Mutating a minibinder against a Planktothricoides low-complexity protein

The target was a low-complexity protein from Planktothricoides, possibly a single domain of it, and the binder was a helical miniprotein of 84 residues.

Target sequence: MQKLLETKECRNCDLFGVSLTNANLTRAILGEAILTTADLSGANLTSAFLRQASLRYTNLSNATLIQANLSNAILSLASLNNANLNRADLRSAYLFDANLTGANLSGANLSRANLLAADLTGANLQGALLFEANLKNADLTNANLSGANLCNATMPDGSKSVQGC

Starting binder: DEKERIASALREFLRQFKERLNEVAKQESDENEEVIIEIDPELVEELKELFPEEPEVFENKPLTLRQQAEQLEEVEAVMERLLQ

Predicted structure:
């Protein structure tokens, strides 16, 4: 942890269960890091590199993840409520049963993301890319999907969308 | 119906386990120390009856925090198979 706070570089680091609440992690290099059960609530992860990180059960509530790279990250049961993921790269991210209530996902790339059973209640998905995303059993109540590309996405009822194709 | 009832029970188990796992993880502790993550025993018994082929994945066991997270991943996999 001390290395991360000093240099912002911690690829492949073991950060299981660490507390990083409200930490400044802008542009941090965290590719393939293990952050299972970590507390990142309120952290600033703007433009952080989290490709393939393990973020299972992680608390990211109220975190800032603007333009963060979360491609292929594992976010199962992560708390992302009210997080700011504006323009984040979430391609192929695994978001099974994640809490995204109230999250700002405007302009985010969620292509091929697995959002099975995710809670997107009240989320802002304006202009998001959801090409081939899996939203089966997800909750989209009050979500803003204006301008989103849902081409070939699996919708909450299991049907395939042609919107944006 | 029964699939929705099973999914609801699994989701409640996952929720309780994750919350308690995160609470214990915030404490400074020896990484090798075993802890018990207590889940509502009535819920545990219900899930054991609903999944007679894998009752051990719901058992309340003394394990290290990393081992507890691995057990939670097993339950996560059960729920994912149910919902696919």

The site lay in the target's loops. It included aromatic residues (F16, Y57, Y94, F96), leucines (L77, L116) and charged residues (D14, D39, R56, D97, K136), and faced the binder's helices 1 and 3. All structures and binding effects described here were computed, not measured in a laboratory. Each round mutated the best binder so far, called the reference, beginning with the starting design.

Round 1. In L14R+A69V+L83V, the old residues were all nonpolar contacts: L14 in helix 1 touched target L77, while A69 and L83 in helix 3 touched target F16 and L116. The short version: likely much worse binding, by prediction. No reliable bound structure emerged. A charge beside a leucine, or branched valines that sit poorly in helices, could have been responsible.

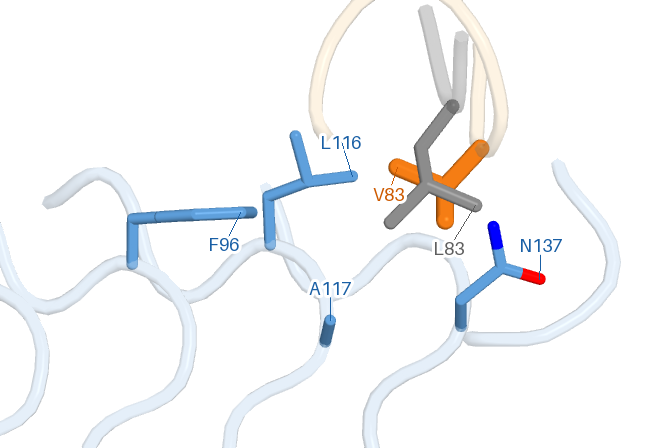
L83V near target F96, L116, A117 and N137, with the old side chain gray, the new one orange and target residues blue. In every panel, a dashed line is a polar contact in that particular model; the description keeps to bonds found in a majority of the models.

Round 2. N22H+A69Y+L72Y+E73P changed N22, hydrogen-bonded to the backbone of target Y57; A69, against target F16; L72, against target Y57; and E73, which touched both target R56 and Y57. This form was predicted to grip the target far less tightly. H22 kept its bond and Y69 spread across target F16, T36, T37 and Y57, but Y72 lost contact, P73 only grazed target R56, and helix 1 lost its packing with target L77. Extra bulk or a proline within the helix may have disturbed the fit.

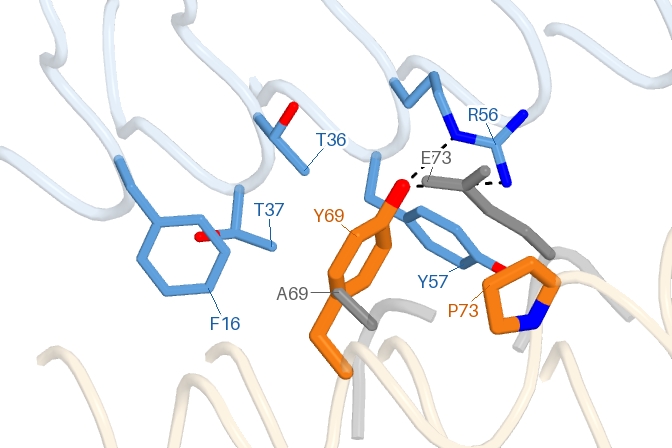
A69Y and E73P with target F16, T36, T37, R56 and Y57.

Round 3. Before A25T+E73D+E80M, A25 in helix 1 brushed target G17 and T37, E73 lay against target R56, and E80 in helix 3 rested on target Y94 and F96, hydrogen-bonding to the tyrosine. With these mutations, the complex was expected to form much less readily. T25 met target G17 and D73 made a salt bridge with target R56. M80 still touched both rings but lost the hydrogen bond, one plausible cost.

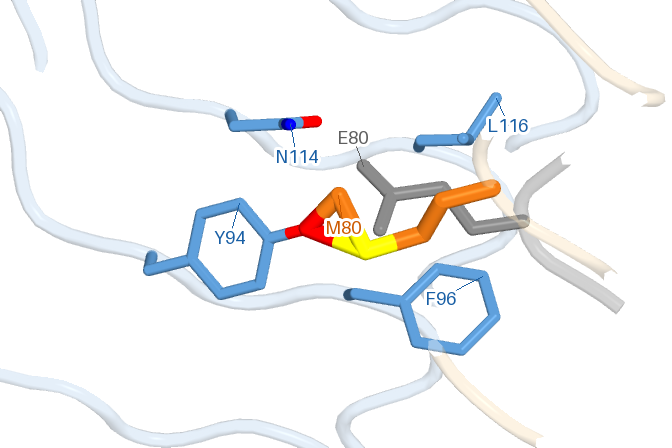
E80M with target Y94, F96, N114 and L116.

Round 4. A25H+E73D+E76K again altered A25 and E73, along with E76 in helix 3, which formed a salt bridge with target R56, hydrogen-bonded to target Y57 and S76, and touched target L77 and F96. In short, binding was predicted to be far worse. H25 and D73 made polar contacts, but K76 kept only packing, and binder K26 lost its salt bridge with target D39. Putting a positive charge near the target's arginine probably hurt.

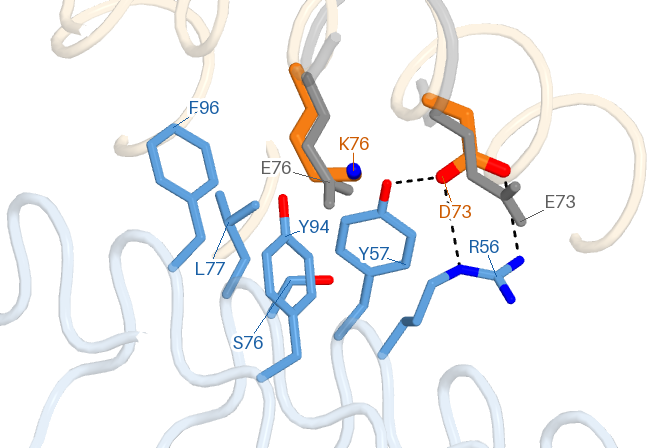
E76K and E73D with target R56, Y57, S76, L77 and F96.

Round 5. A25V+P55A+L65V replaced A25, in light contact with target G17 and T37; P55, in a loop off the interface; and L65, which met target F16 from helix 3. This form was predicted to grip more tightly and became the reference. V25 settled against target G17 and T37, V65 retained target F16, and A55 remained uninvolved. Valine may have filled a small gap at position 25, although threonine and histidine had also made contact there, and no mutation was tested alone.

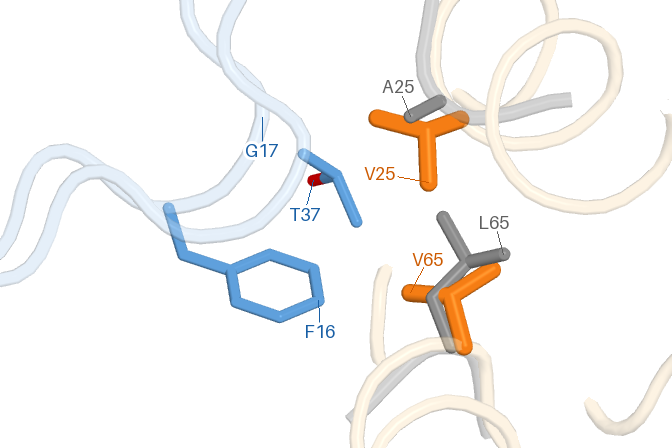
A25V and L65V with target F16, G17 and T37.

Round 6. E28I+S29K+N32D+V65P changed loop residues with no lasting target contact, plus V65, which touched target F16. The complex was expected to form about as readily, so the reference stayed. The loop remained out of contact and P65 still met target F16. Proline was perhaps tolerated because this position lay near the start of its helix.

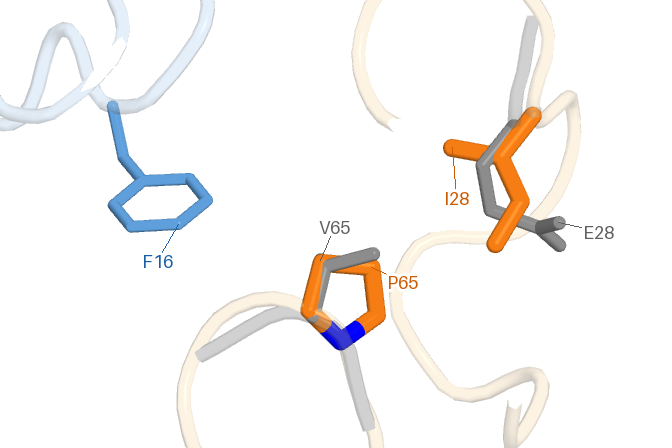
V65P and E28I, with target F16.

Round 7. R11Q+K18Q+A69F replaced R11 in helix 1, salt-bridged to target D97; K18, which lay along target Y57 and L77 and hydrogen-bonded to target S79 and the L77 backbone; and A69, against target F16. The prediction, in brief, was much worse binding. Q11 offered only a hydrogen bond, and Q18 lost target S79 and the L77 packing. F69 reached target T37 and Y57 while binder L21 and N22 lost contacts with them, suggesting that the ring crowded helix 1.

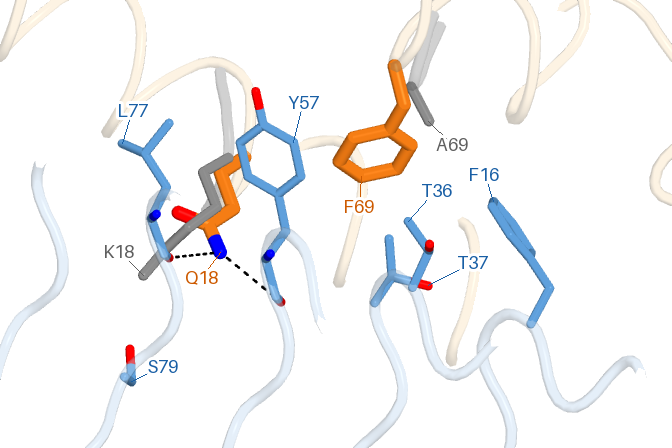
A69F and K18Q with target F16, T37, Y57, L77 and S79.

Round 8. R11I+L21F+E73P+E80K altered R11, paired with target D97; L21 in helix 1, against target T37; E73, beside target R56; and E80, bonded to target Y94. The modelled grip was far weaker. The binder could not be placed with confidence, leaving the cause open, though lost polar partners and a helix-breaking proline were plausible contributors.

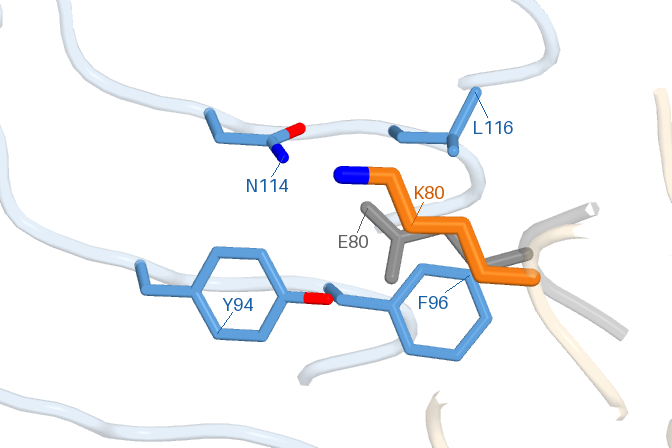
E80K, laid onto the reference's pose, with target Y94, F96, N114 and L116.

Round 9. A69L+E76K+E80K changed the helix 3 residues facing target F16, R56 and Y94, respectively. The complex was predicted to form much less readily, and no dependable binding mode was found. Reversing both glutamates' charges probably spoiled their polar contacts, and leucine may have been too large at position 69.

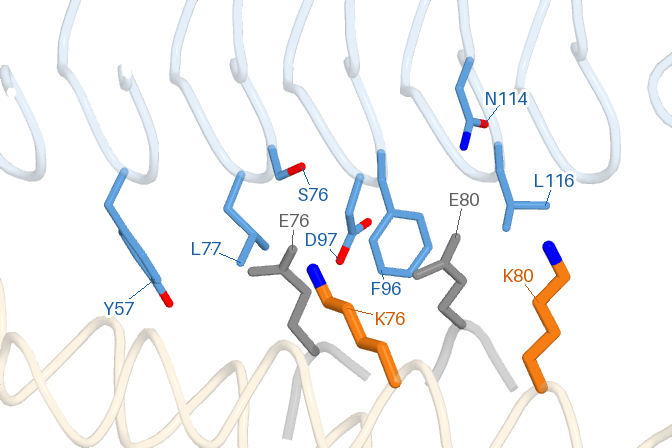
E76K and E80K with target Y57, S76, L77, F96, D97, N114 and L116.

Round 10. R66Y+A69P+E76V+L83Q ran along helix 3, where R66 formed a salt bridge with target D14, R66 and A69 touched target F16, E76 paired with target R56, and L83 met target L116. The short version: far worse predicted binding. The bound arrangement was uncertain. Neither tyrosine nor valine could preserve a salt bridge, and proline may have bent the helix.

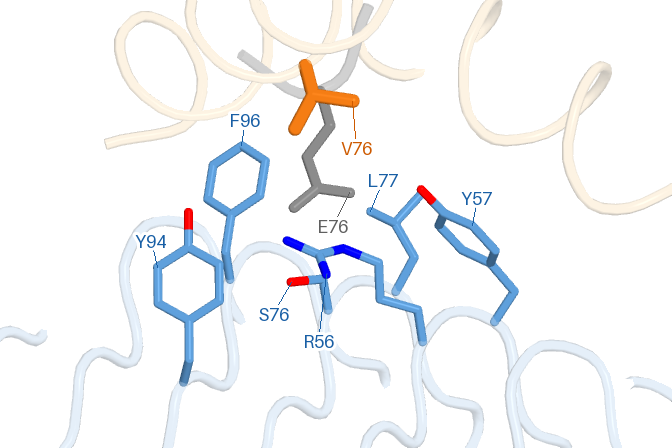
E76V, laid onto the reference's pose, with target R56, Y57, S76, L77, Y94 and F96.

Round 11. L14Q+L21I+L83V+Q84D replaced leucines touching target L77, T37 and L116, along with the terminal Q84, whose backbone hydrogen-bonded to target K136. This form was expected to hold the target much less tightly. No trustworthy complex was obtained. Polar or differently branched side chains may have fitted the leucines' places poorly.

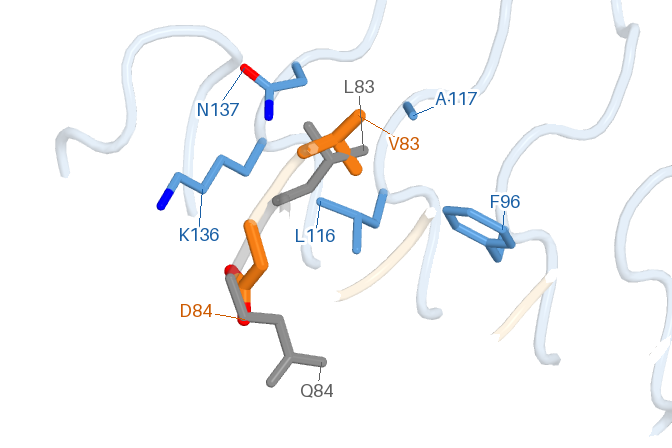
L83V and Q84D with target F96, L116, A117, K136 and N137.

Round 12. R66N+E73Y+E80V removed charges from R66, against target D14 and F16; E73, against target R56; and E80, against target Y94 and F96. The complex was predicted to form far less readily. Y73 lay on target R56 and Y57, but N66 lost contact, V80 kept only target F96, and binder K18 left target L77 and S79. The shorter side chains at 66 and 80 probably could not replace the lost polar anchors.

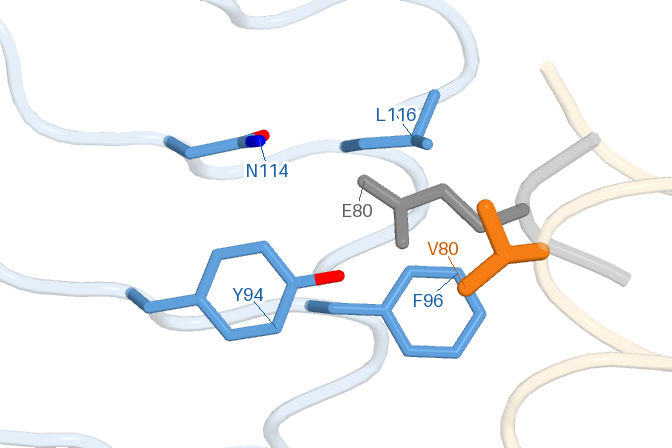
E80V with target Y94, F96, N114 and L116.

Round 13. N22L+E73W+M79A changed N22 and E73, each hydrogen-bonded to target Y57, and M79 in helix 3, which rested on target F96. In short, the prediction was likely no change, and the reference stayed. L22 moved against target T37, W73 preserved the contact with target R56 and the backbone bond to Y57, and A79 hardly reached target F96. Binder L83 gained contacts with target F96 and N137, perhaps compensating. Position 73 apparently did not require a negative charge.

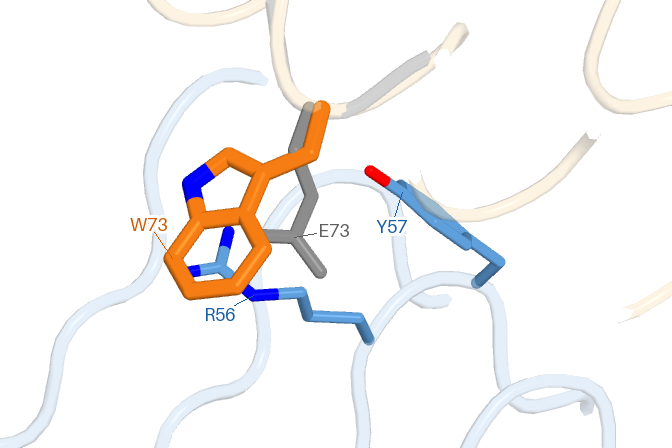
E73W with target R56 and Y57.

Round 14. R11I+E80V+L83Y replaced the binder's partners for target D97, Y94 and L116, respectively. This form was predicted to grip far less tightly. Y83 added target K136 and N137, and binder R15 took over the salt bridge with target D97 as I11 drew back. V80, however, had no stable contact. Gains at the edge seemingly could not offset losing the glutamate on the target's aromatic patch.

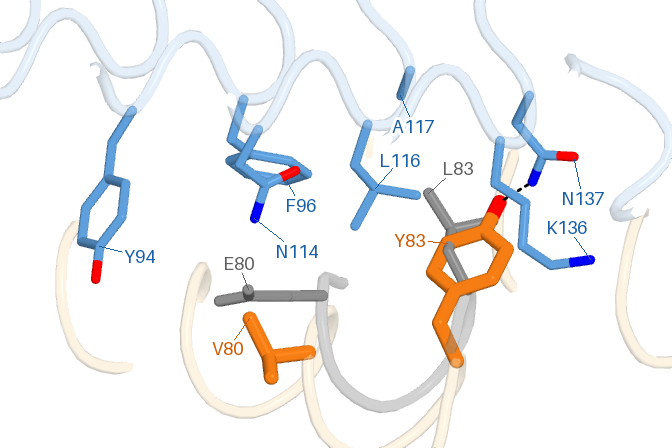
L83Y and E80V with target Y94, F96, L116, K136 and N137.

Round 15. E28V+E54Y+L72M+M79R changed the loop residues E28 and E54, both off the interface, along with L72, against target Y57, and M79, against target F96. The complex was expected to form more readily, and this binder became the reference. R79 kept target F96 and added a salt bridge with target D97. M72 made only slight contact and the loop residues none. Binder E73 gained a salt bridge with target R56 and L21 reached target Y57, while L14 left target L77 and E73 and E76 each gave up a hydrogen bond. Arginine, able to lie along a ring while reaching an acid, was the likeliest contributor, though it was not tested alone.

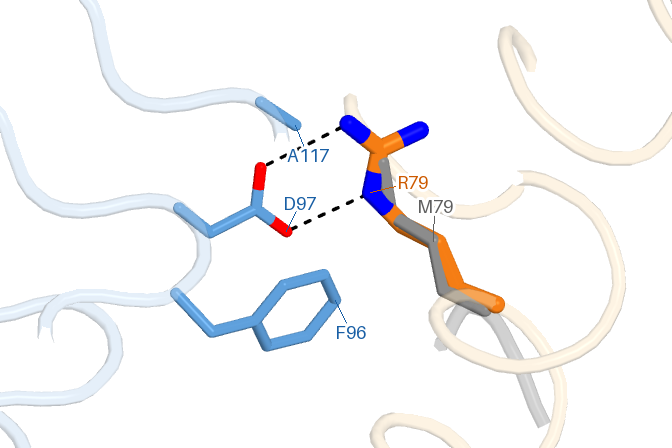
M79R with target F96, D97 and A117.

Round 16. V65W+R66L+Q84W altered V65 and R66, both on target F16, with R66 also paired to target D14, and Q84, bonded through its backbone to target K136. The short version: likely much worse binding, as modelled. No convincing placement emerged. Leucine could not pair with the aspartate, and tryptophan may have overfilled position 65.

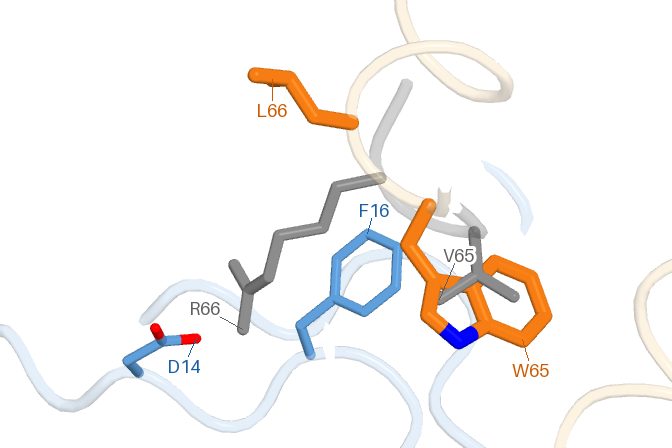
V65W and R66L, laid onto the reference's pose, with target D14 and F16.

Round 17. E23K+L43I+V44T changed residues in helices 1 and 2 that had no persistent contact with the target. This form was predicted to grip about as tightly, and the reference stayed. The new side chains also remained off the interface, which probably explained the result, although binder F17 moved against target Y57.

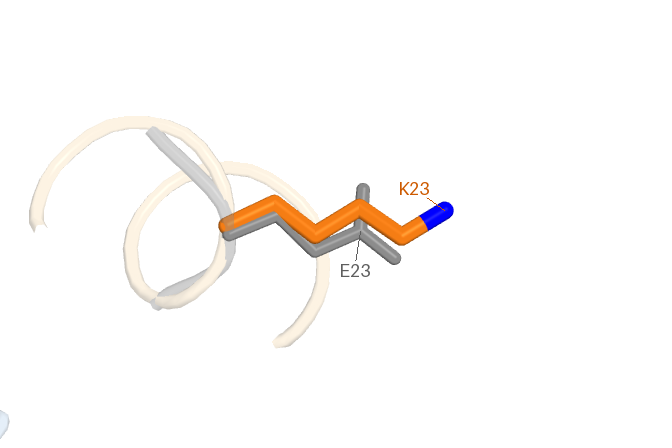
E23K, with no target residue close enough to be drawn.

Round 18. F17Y+L21E+R66Y+L83A replaced F17 in helix 1, which skimmed target Y57; L21, on target T37 and Y57; R66, paired with target D14; and L83, against target L116. The complex was predicted to form much less readily, and its geometry could not be established. An acid in a packed position, a lost salt bridge and reduced cover for target L116 could each have contributed.

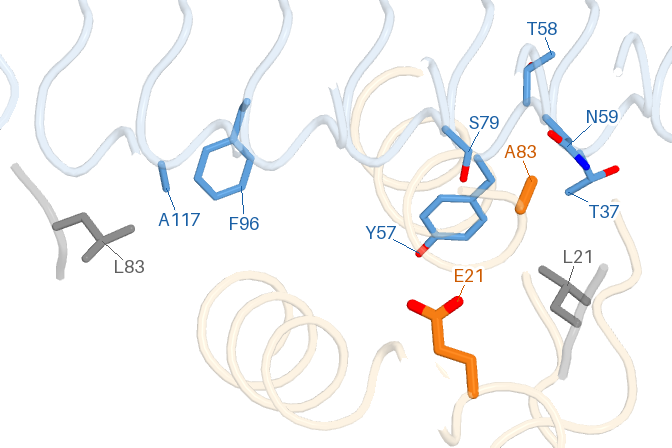
L83A and L21E, laid onto the reference's pose, with target T37, Y57, F96 and A117.

The best design overall came from round 15 and carried A25V+E28V+E54Y+P55A+L65V+L72M+M79R. It was predicted to bind better than the start, with a confidently modelled interface.

Final binder: DEKERIASALREFLRQFKERLNEVVKQVSDENEEVIIEIDPELVEELKELFPEYAEVFENKPLTVRQQAEQMEEVEAVRERLLQ

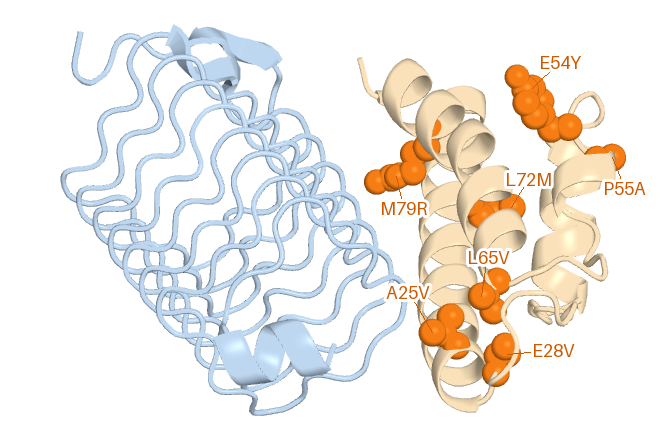
The final complex, with the target pale blue, the binder pale orange and side chains that differ from the start as orange spheres.

The predictions favored a binder that combined matched charges with close packing over the target's exposed rings. On helix 3, that meant arginine at 66 for target D14 and F16, glutamate at 76 for target R56 and Y57, arginine at 79 for target F96 and D97, and glutamate at 80 for target Y94, F96 and N114. On helix 1, it meant lysine at 18 for target Y57, L77 and S79, and lysine at 26 for target D39. The favored nonpolar residues were modest in size: valine at 25 against target G17, valine at 65 and alanine at 69 against target F16, leucine at 21 against target T37 and Y57, and leucine at 83 against target L116.

The predictions argued against enlarging A69, placing proline in the middle of helix 3, removing or reversing the charges at 66, 76 and 80, and replacing R11 or the leucines at 14, 21 and 83. Because mutations always came in groups, these preferences remained inferences about individual positions.